The starting design is a 79-residue helical minibinder set against a bacterial CheW-like domain-containing protein. All structures here are models, and every effect on binding is calculated rather than measured.

Target sequence: MVEDKLVIGLNGLKLAINTAEVAGIVSVTHPTYLPHQSGFVSGVISLRGEPVTVVDVRKAFNLQTVSGARHIVVVVTDSKRTLGLDTGEAETSFLWTEELKQCVIKNDGGRFTNGTITLDAADYIIVNWHAMFDEAARLLKTEETHG

Starting binder: MDFEEMLKEAVKKVPGIDQEESLKLPEKNKEGFARALLLGALLGDIDEAIDIVFKNASEEIKKLFKKVARMFRKIFLAQ

This is the structural model for those sequences.
């Protein structure tokens, strides 16, 4: 059974995240940018009184990052881990289980991918945000301080 | 406020910091401090993040940075 998906439309890609893992969707002008370069880690936001580290999904998928006035941050969680996914000025929509009954799912993998859904001649990348979380933690634990 | 302004405010608000050199240490280490804040949010434990990022610092410096980081979090979340 295919779970309901939040769909994130980026130029050239459609991404899918299980709605059950979405803790919130926040519109910000910018995450608080910190003076630290760590791959795709971009900053921190606040959600319901908790700080949430944010990664840039566009950088994660090697997309061109266009400067915009607003960022849509999709906050994902599994009750143990929480991560903010900065999608830039992406559009959001939904695919419900009823709509997904006739989809084709391939278990193909990229670095941050848990497979691909094909439905009505459109492809949707299932985001592996756990892999993004693990990579962000790895980068932050192993980088040296410059001061 | 931006990051540097919040860090400066956090240092001012930590009780018991009364030495001029101690007041300047977080700003002198702002990149490492930023890394610790990012890691702390991922781990759900800012004290652990300070221990990891500043593993080579003295226990006194780590204790200071943990106090500053907790105050920074309060300021950040009050925005």
């Amino acid at each position: 059974m295919v779970e309901d998906k939040l769909v994130i439309g980026l130029n050239g890609l459609k991404l899918a995240i299980n709605t059950a893992e979405v803790a919130g969707i926040v519109s910000v002008t910018h995450p608080t940018y910190l003076p630290h370069q760590s791959g795709f880690v971009s900053g921190v936001i606040s959600l319901r009184g908790e700080p949430v580290t944010v990664v840039d999904v566009r950088k994660a998928f090697n997309l061109q990052t266009v400067s915009g006035a607003r960022h849509i941050v999709v906050v994902v969680t599994d009750s143990k881990r929480t991560l903010g996914l900065d999608t830039g000025e992406a559009e959001t929509s939904f695919l419900w289980t009823e709509e997904l009954k006739q989809c084709v799912i391939k278990n193909d993998g990229g670095r941050f991918t848990n497979g691909t859904i094909t439905l009505d001649a459109a492809d949707y990348i299932i985001v592996n945000w756990h892999a993004m979380f693990d990579e962000a933690a790895r980068l932050l634990k192993t980088e040296e301080t410059h001061g | 406020m931006d990051f540097e302004e919040m860090l400066k405010e956090a240092v001012k608000k930590v009780p018991g910091i009364d030495q001029e050199e101690s007041l300047k240490l977080p700003e002198k280490n702002k990149e490492g401090f930023a890394r610790a804040l990012l890691l702390g949010a991922l781990l759900g434990d800012i004290d652990e993040a300070i221990d990891i990022v500043f593993k080579n610092a003295s226990e006194e410096i780590k204790k200071l940075f943990k106090k500053v980081a907790r105050m920074f979090r309060k300021i950040f979340l009050a925005q």

The binder's second helix supplies most of the interface. Its Leu38, Leu39 and Leu42 cover a largely nonpolar surface between the target's strand residue Thr53 and the helix bearing Phe133 and Leu140, while its Glu31 and Ala34 meet the target loop around Pro35. From the fourth helix, Phe76 and Leu77 lie against the target's strands near Pro51. This design is the first reference, the running best on which each trial is built and against which it is judged.

The first trial combines R35T and F76A. The binder's Arg35 lies along target His36, Leu140, Glu143 and Glu144, hydrogen bonding to the target backbone, and Phe76 covers target Val44, Ile45, Ser46 and Pro51. Predicted affinity falls. Thr35 keeps Leu140 and Glu144 but loses the hydrogen bonds, and Ala76 makes no lasting contact. Both replacements probably leave too much surface uncovered, though their shares cannot be separated.

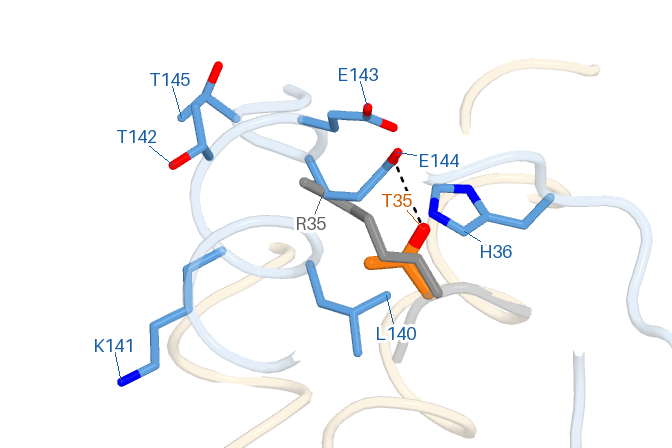
R35T near target His36, Leu140, Glu143 and Glu144, with the old side chain gray, the new one orange and target residues blue. The close-ups each come from a single predicted structure, whose polar contacts are dashed; the description keeps to bonds found in a majority of the models.

Next come L38D and F76L. Binder Leu38 sits among target Leu34, Val41, Gly43, Thr53 and Leu140, and Phe76 rests on the strands. Predicted binding is greatly reduced, and the model cannot place the binder reliably. Burying a carboxylate among nonpolar groups is a plausible cause, but the smaller residue at 76 may contribute.

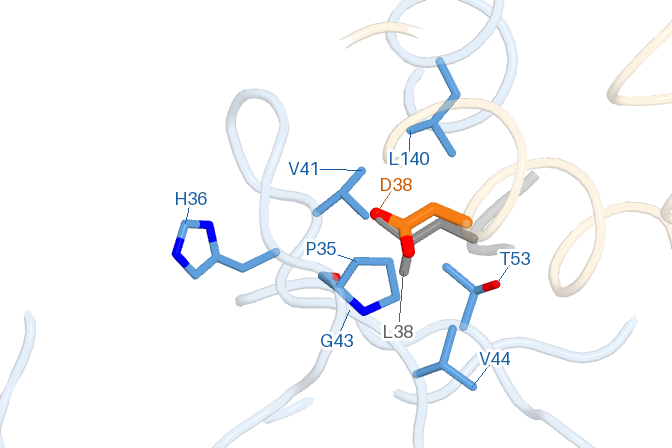
L38D with target Val41, Gly43, Thr53 and Leu140.

E31M replaces a binder glutamate that touches target His36 and hydrogen bonds to it. The modelled interface improves. Met31 gives up the hydrogen bond but lies against both Pro35 and His36, suggesting that covering these rings is worth more than that polar link. E31M joins the reference.

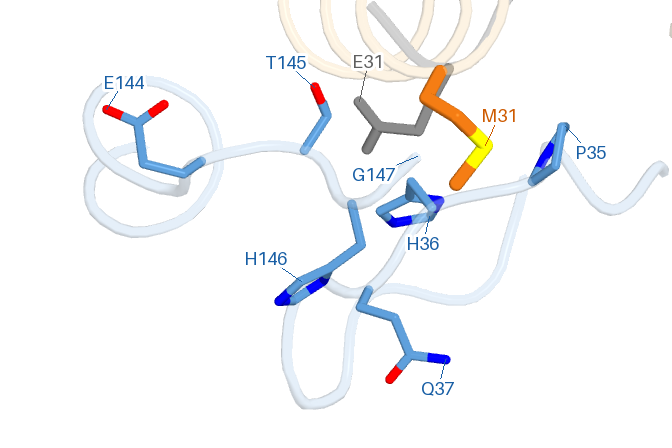
E31M beside target Pro35, His36 and Gln37.

A34G removes the binder methyl group that now meets target Leu34 and Pro35. Predicted affinity rises. Gly34 only grazes the loop, but its neighbors gain: Met31 reaches target Gln37, Leu37 meets target Leu34, and Arg35 forms a backbone-to-backbone hydrogen bond with target Pro35. Glycine usually costs helix stability, yet here it seems to let helix and loop fit more closely. The edit is kept.

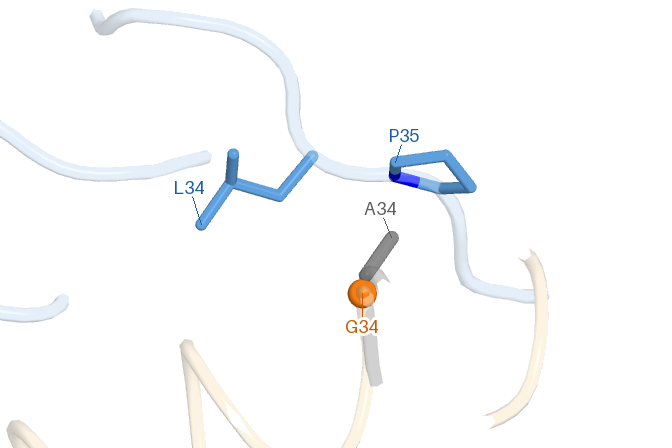
A34G facing target Leu34 and Pro35.

F3M and F76W are tried together. Binder Phe3 touches target Leu34 and Pro35, and Phe76 now reaches target Thr32 as well as the strands. The variant is a poorer predicted binder. Met3 retains only Pro35. Trp76 keeps the old contacts and hydrogen bonds to Thr32, but binder Leu77 loses target Gly49 and Glu50. The larger ring may displace its neighbor, or the thinner packing at position 3 may be responsible.

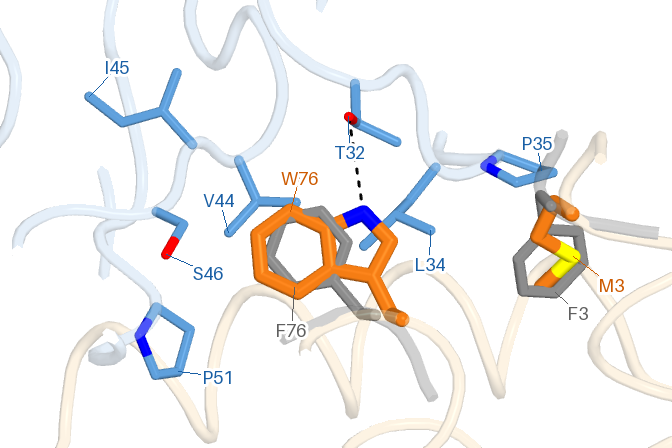
F76W and F3M with target Thr32, Leu34, Pro35, Val44 and Pro51.

F3Y adds a hydroxyl to the binder ring that rests on target Leu34 and Pro35. Predicted binding is unchanged. Tyr3 touches the same residues, so either ring appears to serve, and the reference retains Phe3.

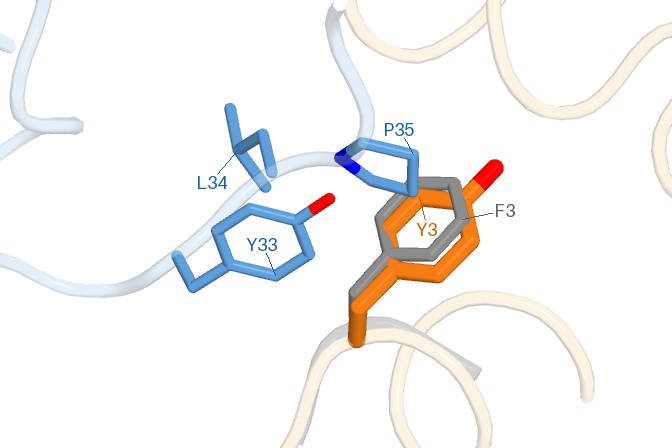
F3Y beside target Tyr33, Leu34 and Pro35.

A41H enlarges the binder alanine lying against target Pro51. The edit is predicted to destabilize the complex. His41 still touches Pro51, and binder Leu38 gains packing against target Thr53, so the contacts do not explain the loss. A bulky, polar ring may fit poorly where a methyl group suffices.

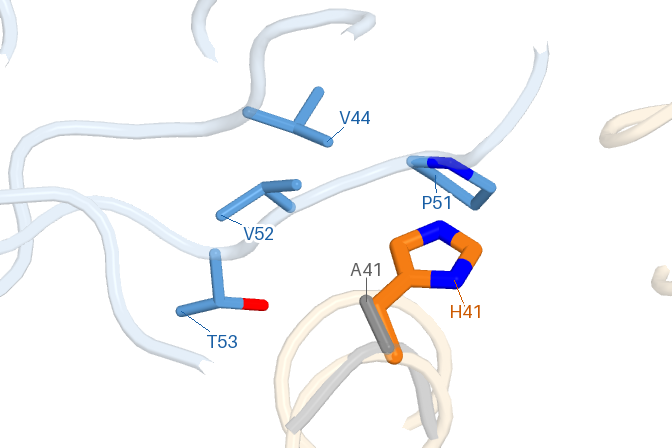
A41H near target Val44, Pro51 and Thr53.

F72Y and R73H alter the fourth helix, where Phe72 touches target Leu34 and Arg73 forms a salt bridge with target Glu50. Predicted affinity holds steady. Tyr72 keeps Leu34, while His73 trades the salt bridge for contact with Pro51. The charge pair looks dispensable, although the edits could offset each other. Neither is kept.

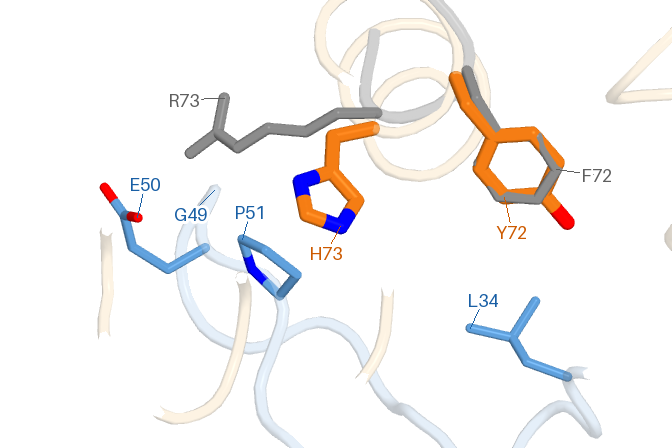
R73H and F72Y with target Leu34, Glu50 and Pro51.

L42F changes the binder leucine nestled among target Thr53, Phe133, Ala136 and Ala137. The modelled interface deteriorates sharply, and no dependable binding arrangement emerges. Both side chains are nonpolar, so shape is the likely problem: a rigid ring may not fit between the target's strand and helix.

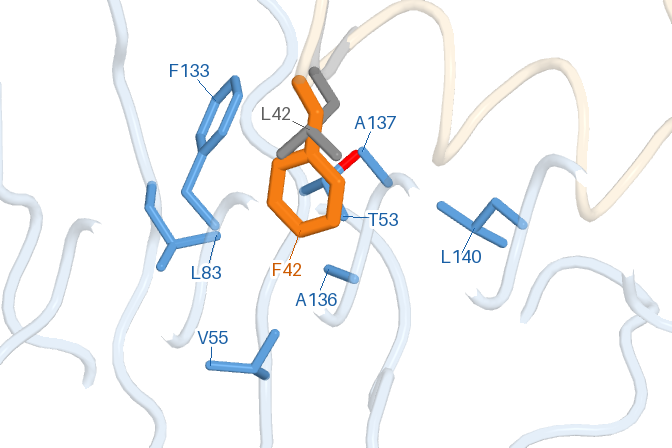
L42F laid onto the earlier design's pose, among target Thr53, Phe133, Ala136 and Ala137.

M31Y swaps the binder methionine spanning target Pro35, His36 and Gln37. Predicted binding stays about the same. Tyr31 misses Gln37 but covers Pro35 and His36, which fits the idea that packing on those rings is what counts. Met31 remains.

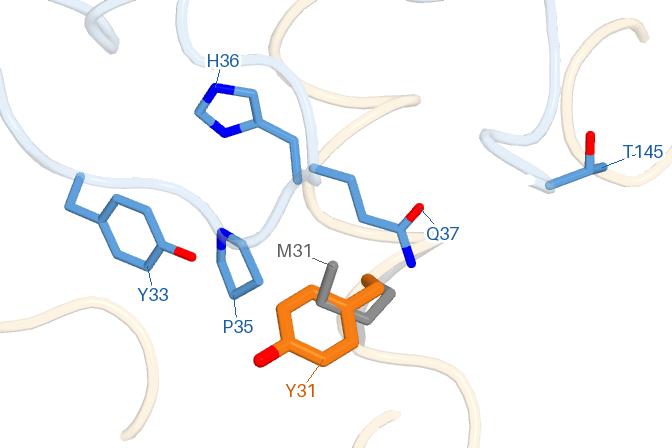
M31Y beside target Pro35, His36 and Gln37.

L39E puts an acid in place of the binder leucine lying on target Leu140 and Lys141. Predicted affinity falls steeply, leaving the binder's placement uncertain. A nearby lysine does not guarantee a useful salt bridge. Leucine probably shields Leu140 and the hydrocarbon stem of Lys141, a job a carboxylate does poorly.

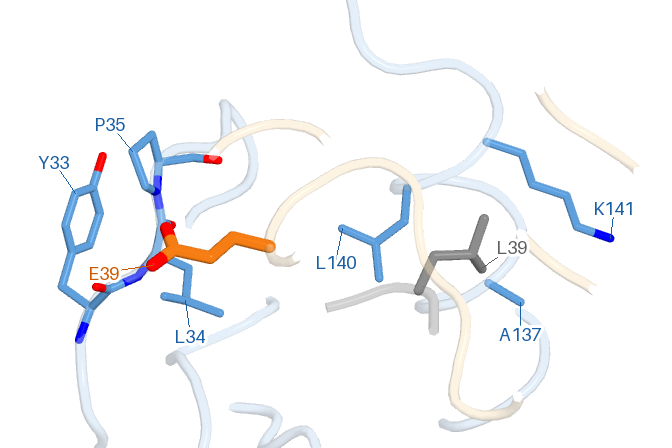
L39E laid onto the earlier design's pose, near target Ala137, Leu140 and Lys141.

P26L and L43E change second-helix residues that have no consistent contact with the target. The pair is predicted to stabilize the complex. Leu26 remains away from the target, while Glu43 forms a salt bridge with target Lys141. Elsewhere, binder Lys30 meets target Pro35, the backbone of Leu42 hydrogen bonds to target Thr53, and Phe3 loses target Leu34. The charge pair could help, as could a change in the helix once proline is gone; this trial cannot distinguish them. Both edits are carried forward.

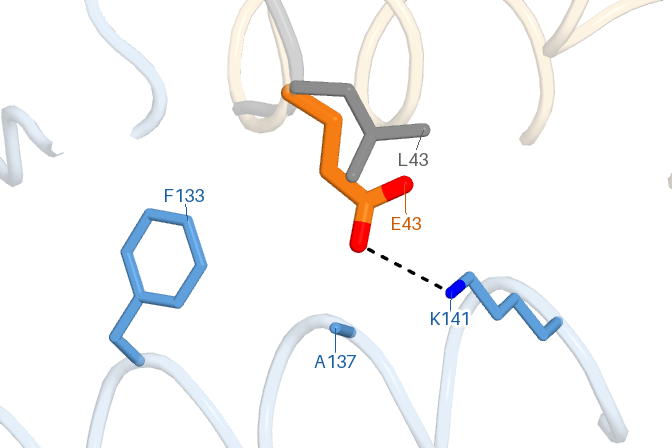
L43E near target Phe133, Ala137 and Lys141.

R73Y replaces the binder arginine paired with target Glu50. There is no appreciable change in predicted binding. Tyr73 leans on Pro51, as histidine did, so ring packing can apparently stand in for the salt bridge. The reference keeps Arg73.

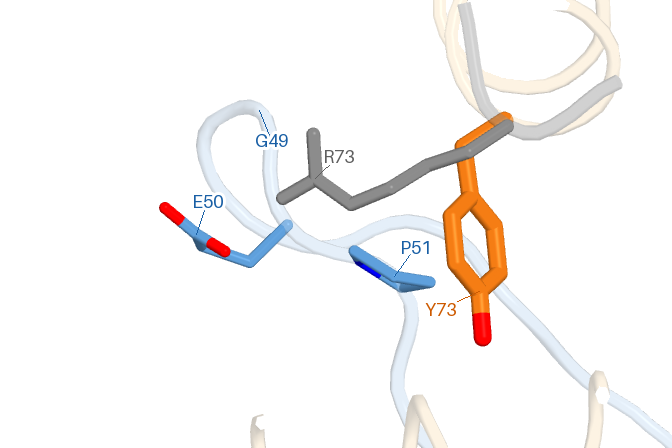
R73Y with target Gly49, Glu50 and Pro51.

L77Y alters the binder leucine resting on target Gly49, Glu50 and Pro51. Predicted binding is reduced. Tyr77 preserves those contacts and even hydrogen bonds to Glu50, so the cause is not evident from the contacts. An added hydrogen bond need not be a net gain, since both partners must give up water to make it.

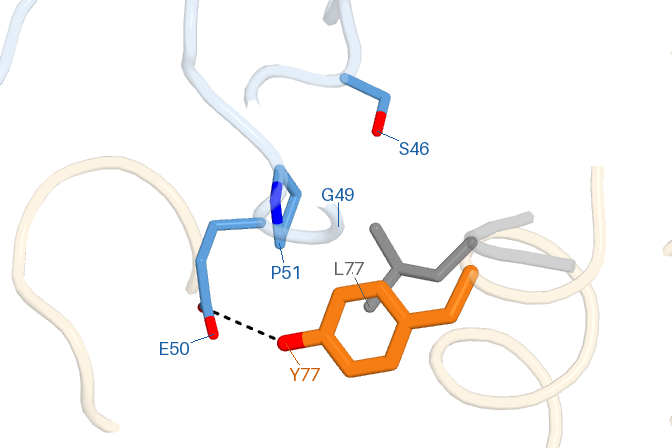
L77Y with target Ser46, Gly49, Glu50 and Pro51.

E43W replaces the binder glutamate that pairs with target Lys141. Predicted affinity stays level. Trp43 lies against that lysine, binder Arg35 hydrogen bonds to its backbone, and Leu39 reaches target Ala137, while Leu42 loses its hydrogen bond to target Thr53. These exchanges may balance, or the salt bridge may matter little. Glu43 stays.

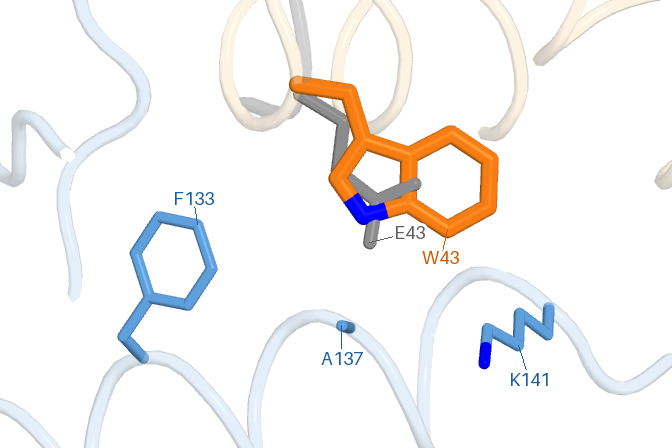
E43W near target Phe133, Ala137 and Lys141.

L37N and L38Y change adjacent binder residues. Leu37 touches target Leu34, and Leu38 now contacts target Leu34, His36, Val41, Gly43 and Leu140, with a backbone hydrogen bond to Thr53. The variant is an equally good predicted binder. Asn37 scarcely reaches Leu34, whereas Tyr38 keeps the leucine's contacts, packs against Thr53 and hydrogen bonds to the Leu34 backbone. This site seems to have room for a ring, though a gain from one edit could mask a loss from the other. Neither is adopted.

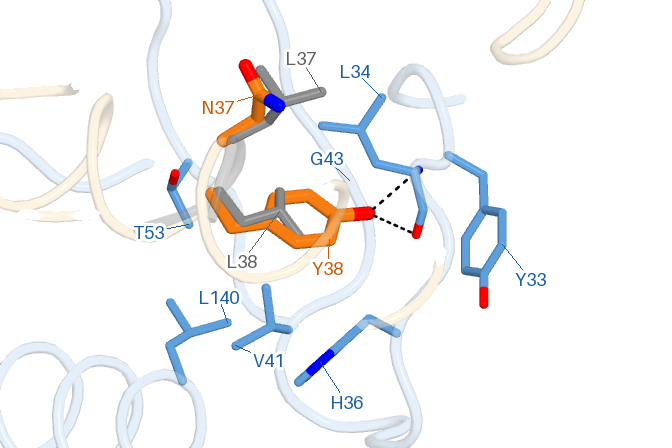
L38Y and L37N with target Leu34, His36, Val41, Thr53 and Leu140.

E43L returns the binder glutamate paired with target Lys141 to its original leucine. Predicted binding is essentially unchanged. Leu43 has no persistent target contact, and Leu42 loses its hydrogen bond to target Thr53. Because this variant retains P26L, it suggests that the earlier gain owes more to replacing the proline, perhaps through helix shape, than to the salt bridge. The reference stands.

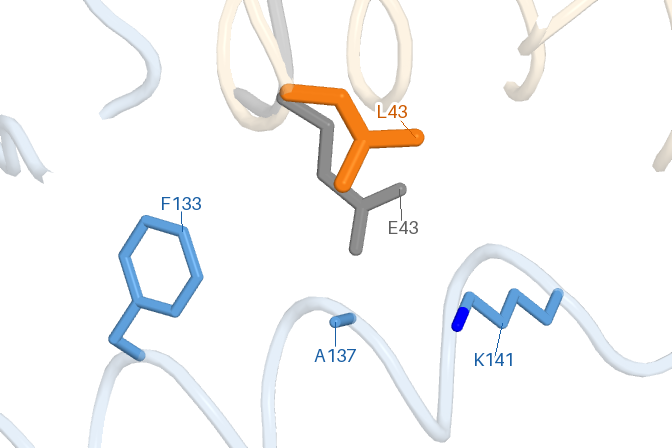
E43L near target Phe133, Ala137 and Lys141.

L38E introduces a charge at the binder leucine surrounded by target Leu34, His36, Val41, Gly43 and Leu140. Predicted affinity falls by a large margin. Glu38 keeps most of those contacts, but the binder's Arg35 loses its backbone bond to target Pro35, Arg73 its salt bridge, and Phe76 its contact with target Thr32. With no accompanying edit, this trial supports the inference that a carboxylate is costly in this nonpolar site.

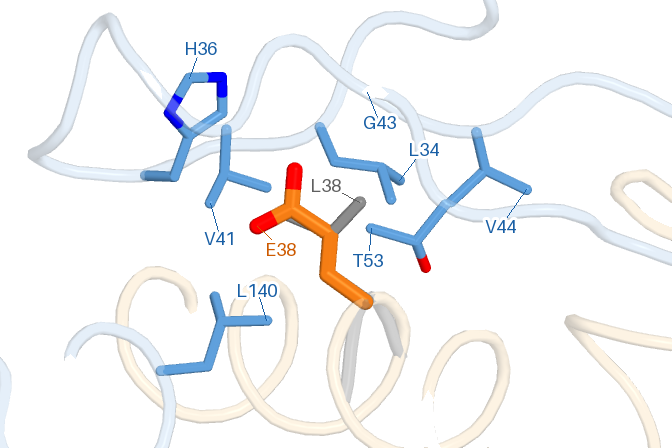
L38E among target Leu34, His36, Val41, Thr53 and Leu140.

The best design overall carries P26L, E31M, A34G and L43E. It is a much better predicted binder than the start, and its interface is modelled with confidence.

Final binder: MDFEEMLKEAVKKVPGIDQEESLKLLEKNKMGFGRALLLGALEGDIDEAIDIVFKNASEEIKKLFKKVARMFRKIFLAQ

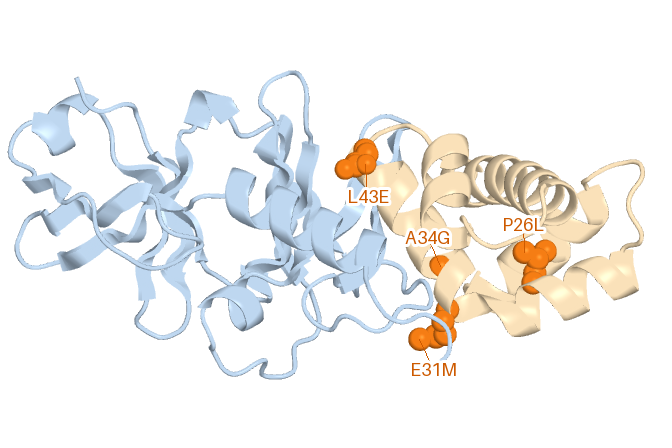
The whole final complex, with the target pale blue, the binder pale orange and side chains that differ from the start as orange spheres.

For this target, the predictions favor a nonpolar core at binder positions 38, 39 and 42, facing target Val41, Thr53, Phe133 and Leu140. Leucine suits all three. Tyrosine is tolerated at 38, at least alongside Asn37, but acids at 38 or 39 and phenylalanine at 42 are the edits most to avoid.

Against the target loop from Leu34 to Gln37, the models prefer methionine or tyrosine at binder position 31 and glycine at 34, and accept phenylalanine or tyrosine at 3. Near target Pro51, they favor alanine over histidine at 41 and leucine over tyrosine at 77. Arg35 and Phe76 are reasonable to retain, though they were only changed in paired edits. The salt bridges from binder positions 43 and 73 appear optional, while leucine in place of proline at 26 seems to help without touching the target. Overall, the predictions reward close, well-shaped nonpolar packing more reliably than added hydrogen bonds or charge pairs.